The target was the ribonuclease VapC from Actinomycetes.

Target sequence: MIILDTNVISELMRGGSAEITRWLASVRGDDLHTTVITRAEIGYGIARLPDGRRRDQLRGRARTVFAQIADRTLSLDVAAADRYGELVAARERSGRPISAPGAQIASIAFVHGATVATRNTADFADCGVDVVNPFAA

Starting nanobody, numbered sequentially along the chain: QVQLQESGGGLVQAGGSLRLSCAASGSISKFLMMGWYRQAPGKQRELVAVIILGIPNYADSVKGRFTISRDNAKNTVYLQMDSLRPEDTAVYYCNALSLSSSESNYWGQGTQVTVSS

The two are predicted to dock like this:
């Protein structure tokens, strides 16, 4: 099971790259998931844009991407919520705080035994989850 | 199993247009990616255009000239190639990656595109 972080989904909405395309060819399609956290982050990022063609385009692209993977979009359930507090507190104690959305994604990944795919692997360091960078050649 | 069948290749003059089609046969499935690669003689196979989770992506060399589209009802992907150049001469391969199965990577047999100067 692989969870695509917000920056991976955002790259796909912009049309991807040679690196992400090559990485997607190397993984099992039935392993690919995202989270309601990523869906919320992308929805916010679009909603805050000024009215216009760019916002409408991005809204349409987001709607298209999330429709394709709707049955692969994981929720923040009770098990993941119970993991969240320990994860955030541990990162704070080590002087490497994690954002709330990042911690929620990491908590979902932890309870599913999933790998997080992200451009920023350091963001998920020491979260008890495996991490890959789809953009590293 | 999914089988991919390309059509629409041929000989065309520089500045002309062609439309390639790739029909997926067999069980209908969700695709992570569906699109086109090409290989010129003596060169490596390269990405031309793909649709990833419904979003089109193009190689820089074809942006503004080629348009990829998909008809989900026909389970078919199209490549409209306009303003063709001699350097677009290649064998064009359809490629599909399944979203719904562990057997994920399918290739067509290729269709020749030749652009005369």
């Amino acid at each position: 099971m692989i969870i695509l972080d917000t920056n991976v989904i955002s790259e796909l909405m912009r049309g991807g790259s040679a690196e992400i395309t090559r990485w997607l060819a190397s993984v099992r399609g039935d392993d690919l998931h995202t989270t309601v956290i990523t869906r919320a982050e992308i929805g916010y990022g679009i909603a805050r844009l000024p009215d216009g063609r760019r916002r409408d385009q991005l809204r349409g692209r987001a709607r298209t991407v999330f429709a394709q993977i709707a049955d692969r979009t994981l929720s923040l359930d009770v098990a993941a919520a119970d993991r969240y507090g320990e994860l955030v507190a541990a990162r704070e104690r080590s002087g490497r705080p994690i954002s709330a959305p990042g911690a929620q994604i990491a908590s979902i990944a932890f309870v599913h035994g999933a790998t997080v795919a992200t451009r920023n692997t350091a963001d998920f360091a020491d979260c008890g989850v495996d991490v890959v960078n789809p953009f590293a050649a | 199993q999914v089988q991919l069948q390309e059509s629409g290749g041929g000989l065309v003059q520089a500045g002309g247009s062609l439309r390639l089609s790739c029909a997926a046969s067999g069980s209908i499935s969700k695709f992570l990616m569906m699109g086109w690669y090409r290989q010129a003689p003596g060169k490596q196979r390269e990405l031309v255009a793909v649709i990833i989770l419904g979003i089109p992506n193009y190689a820089d060399s074809v942006k503004g000239r080629f348009t990829i589209s998909r008809d989900n009802a026909k389970n078919t992907v199209y490549l409209q190639m306009d303003s063709l150049r001699p350097e677009d001469t290649a064998v064009y391969y359809c490629n599909a990656l399944s979203l719904s199965s562990s057997e994920s990577n399918y290739w067509g047999q290729g269709t020749q595109v030749t652009v005369s100067s």

Every structure and binding outcome described here was computed rather than measured.

## Candidate 1

The mutation p.Ser102Asn brought no appreciable predicted change from the starting design, which remained the current lead. In CDR3, Ser102 had rested against target Arg28, whereas the larger asparagine only grazed Arg28 and Asp30.

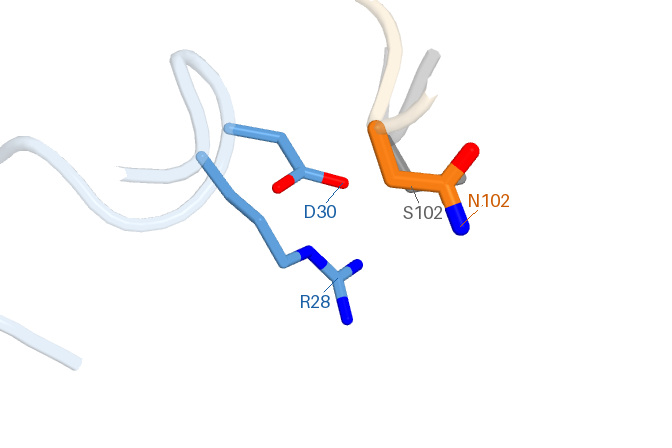
Close-up of p.Ser102Asn with target Arg28 and Asp30, showing the old side chain in gray, the new in orange and target residues in blue. Only one of the repeated predictions is pictured each time, with dashes for its possible hydrogen bonds; the text counts only contacts that most of the models share.

## Candidate 2

Compared with the current lead, p.Leu32Ile + p.Ser102His was predicted to be weaker. In CDR1, isoleucine kept leucine's contact with target Leu32 but lost target Leu24, while His102 only brushed target Arg28. Poorer hydrophobic packing may have contributed, although neither mutation was tested alone.

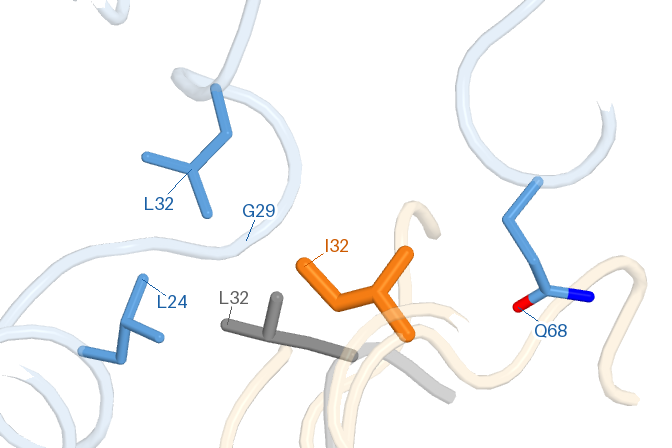
Close-up of p.Leu32Ile with target Leu24, Gly29, Leu32 and Gln68.

## Candidate 3

With p.Leu32Trp + p.Leu53His, predicted binding weakened sharply. The nanobody shifted, and Trp32 met target Leu12 and Leu24. In CDR2, Leu53 had lain against target Val65, Gln68 and Ile69; histidine lay against Met13 and Arg61 instead. Added bulk, or polarity on a largely hydrophobic helix face, could have been responsible.

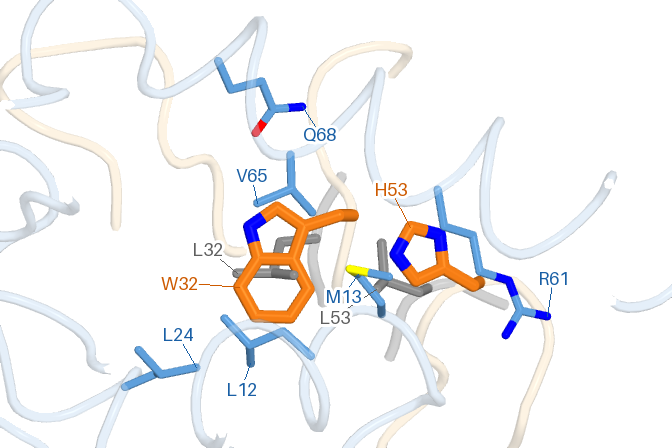
Close-up of p.Leu32Trp + p.Leu53His with target Leu12, Met13, Leu24, Arg61, Val65 and Gln68, the old binder overlaid on the new pose.

## Candidate 4

The mutation p.Phe31Gly was a predicted regression from the current lead. Both residues made only glancing contact with target Gln68, so the contacts offered no explanation. Glycine may have loosened CDR1.

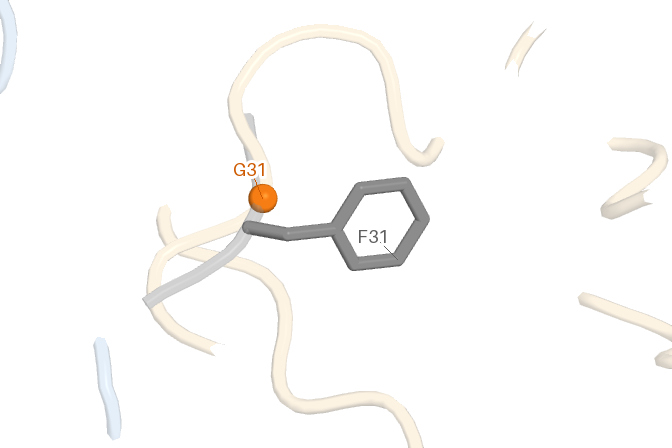
Close-up of p.Phe31Gly, with no target residue near enough to draw.

## Candidate 5

Against the current lead, p.Ile55Gln + p.Leu99Val was predicted to be about equivalent and was not kept. In CDR2, Ile55 had touched target Met13, Arg61, Thr64 and Val65; glutamine hydrogen-bonded to Arg61 and the Met13 backbone. Val99 lost leucine's backbone bond to target Asp30, kept that to Arg72, and packed against target Leu32, Gln68 and Ile69. Gains and losses may have cancelled.

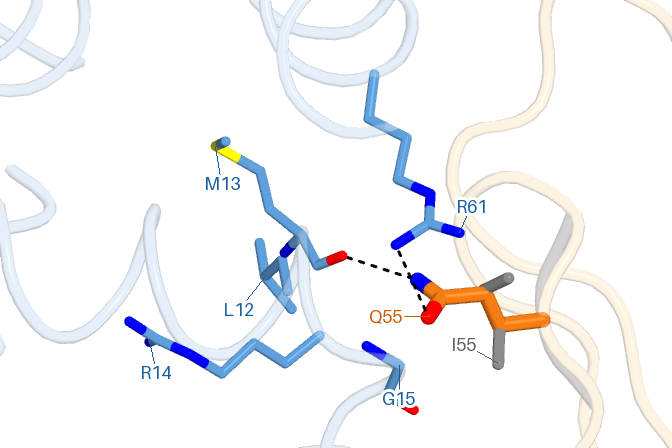
Close-up of p.Ile55Gln with target Leu12, Met13, Arg14, Gly15 and Arg61, the old binder overlaid on the new pose.

## Candidate 6

With p.Leu53Phe + p.Gly54Phe, modelled binding weakened. Phe53 exchanged target Ile69 for Leu12, and Phe54 pressed on target Thr64 and Gln68, which glycine had scarcely reached. Neighbouring Ile55 lost target Thr64 and Val65, suggesting that the two rings crowded CDR2.

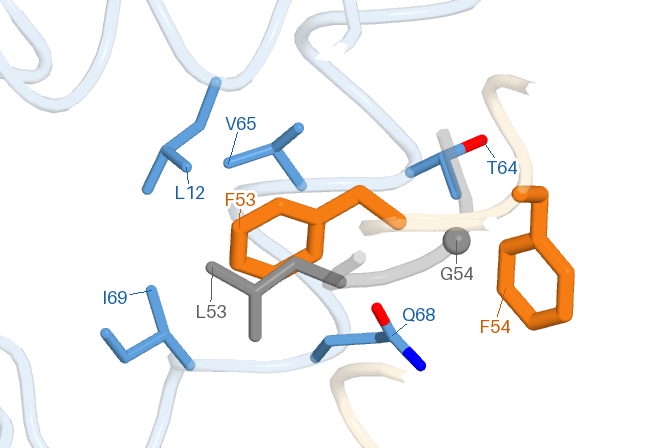
Close-up of p.Leu53Phe + p.Gly54Phe with target Leu12, Thr64, Val65, Gln68 and Ile69.

## Candidate 7

The mutation p.Ser98Ala made little predicted difference and was set aside. Both side chains merely skirted target Gly29, so the serine hydroxyl appeared dispensable.

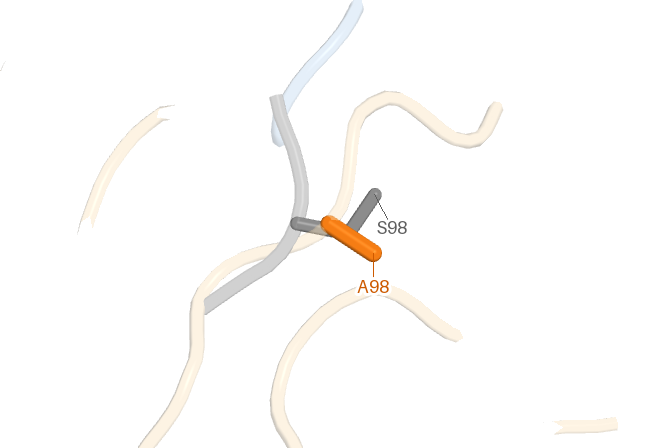
Close-up of p.Ser98Ala, with no target residue near enough to draw.

## Candidate 8

Relative to the current lead, p.Leu53Trp + p.Leu99Lys was predicted to be far weaker. Trp53 lost target Val65 but reached Leu4, Leu12 and Leu32. Lys99 formed backbone bonds with target Gly29 and Asp30 but lost the one to Arg72. The wider contacts did not help, perhaps because tryptophan was too large or lysine's charge ill suited to the hydrophobic surface nearby.

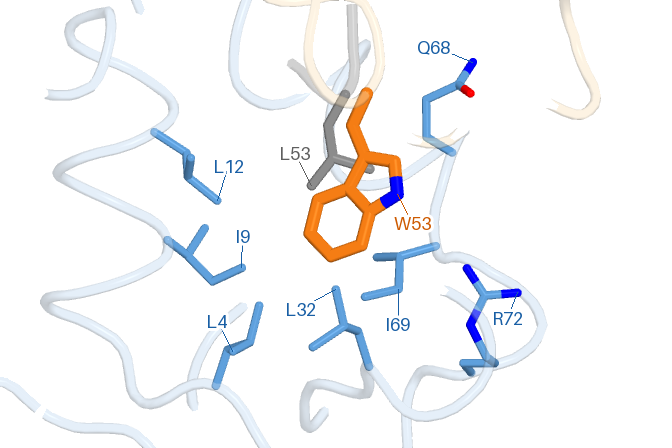
Close-up of p.Leu53Trp with target Leu4, Ile9, Leu12, Leu32, Gln68, Ile69 and Arg72.

## Candidate 9

With p.Phe31His, predicted binding weakened. Phenylalanine had only brushed target Gln68, and histidine made no consistent contact. Since glycine had also fared worse, Phe31 may have supported the shape of CDR1.

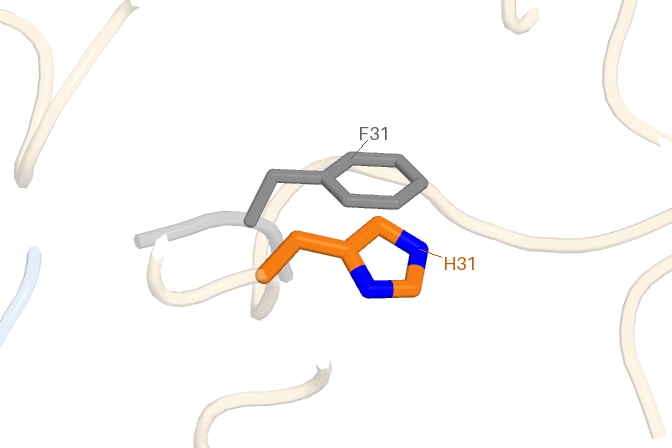
Close-up of p.Phe31His, with no target residue near enough to draw.

## Candidate 10

The pair p.Lys30Val + p.Leu97Phe was a predicted improvement and became the current lead. In CDR1, Val30 gave up lysine's salt bridge to target Asp71 but hydrogen-bonded to Gln68 through its backbone. In CDR3, Leu97 had touched target Ala25, whereas phenylalanine lay against Leu24 and Gly29. The ring plausibly covered this hydrophobic patch better, though credit could not be assigned to either mutation.

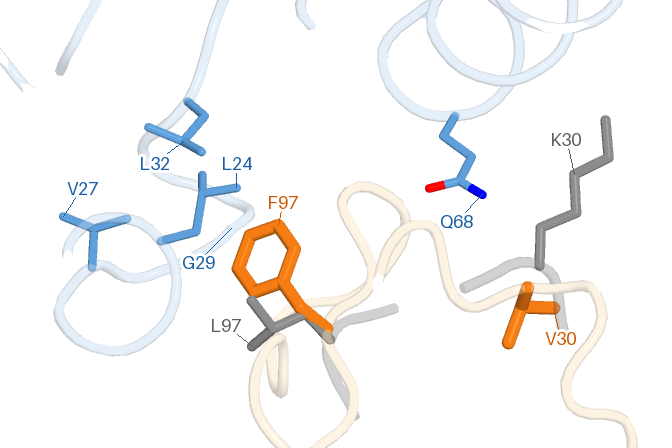
Close-up of p.Lys30Val + p.Leu97Phe with target Leu24, Val27, Gly29, Leu32 and Gln68, the old binder overlaid on the new pose.

## Candidate 11

Compared with the new lead, p.Asn57Ser + p.Leu99Thr was predicted to be much weaker. Ser57 bonded to the backbone of target Gly15, which asparagine had only grazed in that lead. Leu99 had packed against target Leu32 and Gln68, with backbone bonds to Gln68 and Arg72; threonine merely leaned on Arg72. Valine had been tolerated here in another pairing, so polarity was a likelier problem than size.

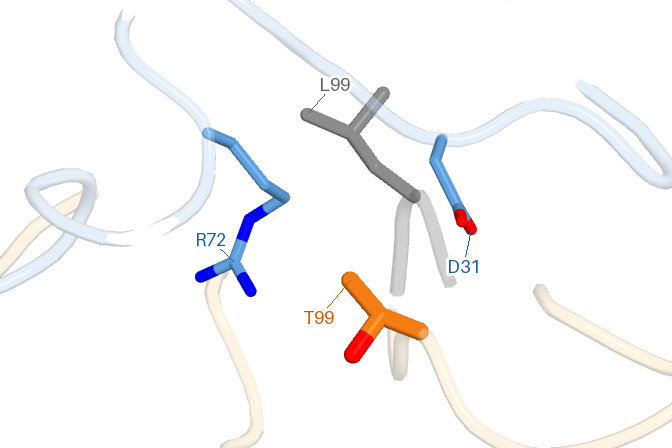
Close-up of p.Leu99Thr with target Asp31 and Arg72, the old binder overlaid on the new pose.

## Candidate 12

With p.Ser98Thr, predicted binding improved, and the mutation was carried forward. Serine had hardly touched target Gly29 and Gln68, but threonine hydrogen-bonded to Gln68, and adjacent Leu99 gained target Ile69. The branched side chain may have steadied the loop in a position that serine and alanine had not.

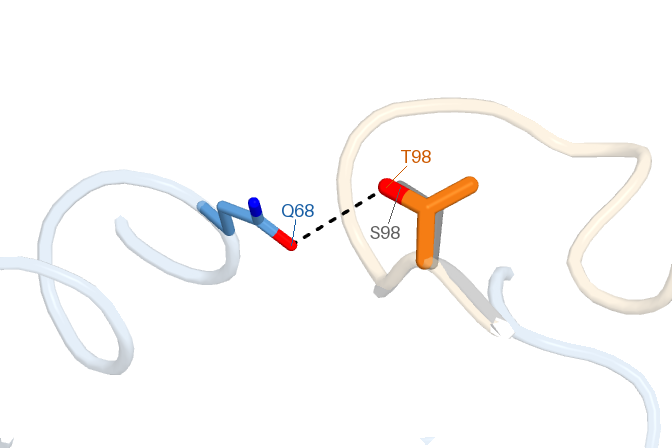
Close-up of p.Ser98Thr with target Gln68.

## Candidate 13

The mutation p.Ser102Lys left predicted binding about level with the current lead and was not retained. Lysine rested on target Asp30, which serine had only skimmed, but no salt bridge appeared. As with asparagine, side-chain identity seemed to matter little here.

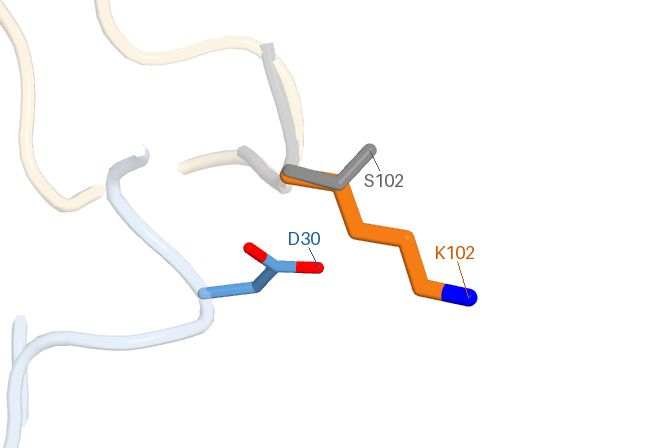
Close-up of p.Ser102Lys with target Asp30.

## Candidate 14

Against the current lead, p.Ser104Gly was predicted to be stronger and replaced it. Serine had grazed target Val27, and glycine grazed Gly29. More tellingly, binder Ser102 gained backbone-to-backbone hydrogen bonds with target Gly29 and Asp30, as did Glu103 with Gly29. Glycine's flexibility probably let CDR3 settle along this stretch.

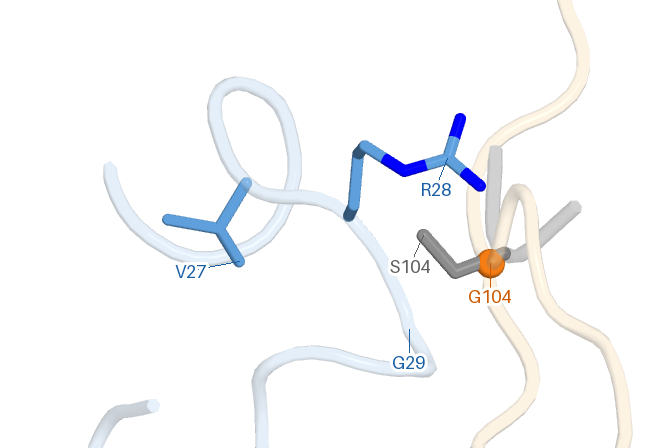
Close-up of p.Ser104Gly with target Val27, Arg28 and Gly29.

## Candidate 15

With p.Phe97Asp, predicted binding weakened greatly. Aspartate formed a salt bridge with target Arg28, but the ring's packing against target Leu24 and Leu32 vanished and the nanobody shifted. The charge pair apparently could not replace that hydrophobic contact.

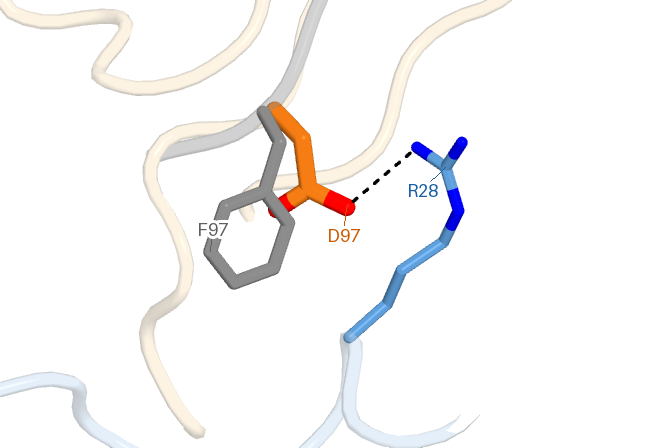
Close-up of p.Phe97Asp with target Arg28, the old binder overlaid on the new pose.

## Candidate 16

The mutation p.Ser100Val produced no clear predicted change and was not adopted. Both residues packed against target Gln68, so the added hydrophobicity seemed to offer little.

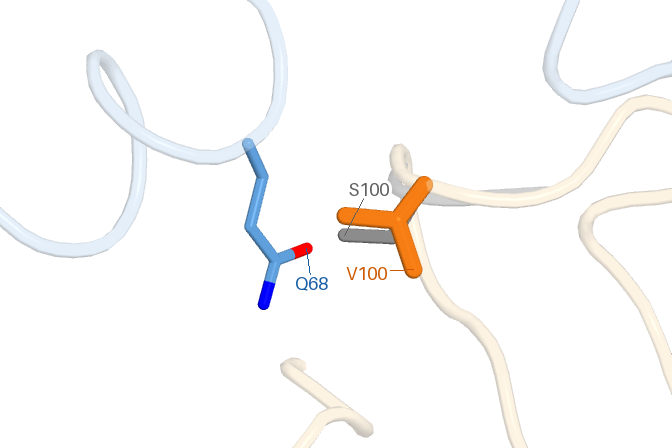
Close-up of p.Ser100Val with target Gln68.

## What the predictions favored

The best design was candidate 14, carrying p.Lys30Val + p.Leu97Phe + p.Ser98Thr + p.Ser104Gly. Its interface was modelled with confidence, and its predicted binding far exceeded that of the starting nanobody.

Final sequence: QVQLQESGGGLVQAGGSLRLSCAASGSISVFLMMGWYRQAPGKQRELVAVIILGIPNYADSVKGRFTISRDNAKNTVYLQMDSLRPEDTAVYYCNAFTLSSSEGNYWGQGTQVTVSS

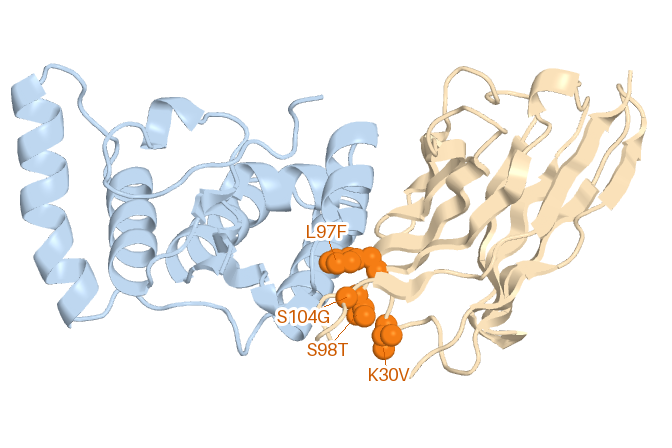
The whole final complex, with the target in pale blue, the binder in pale orange and side chains differing from the start as orange spheres.

The predictions favored hydrophobic side chains over target Leu24, Leu32 and Ile69, supplied by binder Phe97 and Leu99, with Met33 covering target Thr21 and Leu24. In CDR2, aliphatic Ile52, Leu53 and Ile55 spanned target Leu12, Gly15 and the Arg61–Val65 helix face. Target Gln68 served as a polar anchor, bonding to binder Thr98 and the backbones of Val30 and Leu99. Glycine at 104 was preferred, apparently allowing backbone pairing with target Gly29 and Asp30, while positions 100 and 102 tolerated some variation.

The predictions disfavored replacing Phe31 with glycine or histidine, or placing aspartate at 97. Candidates with rings at 53, isoleucine or tryptophan at 32, or lysine or threonine at 99 also fared worse, although each carried a second mutation. Overall, the modelled target rewarded well-fitted hydrophobic packing and hydrogen bonds more than added bulk or salt bridges.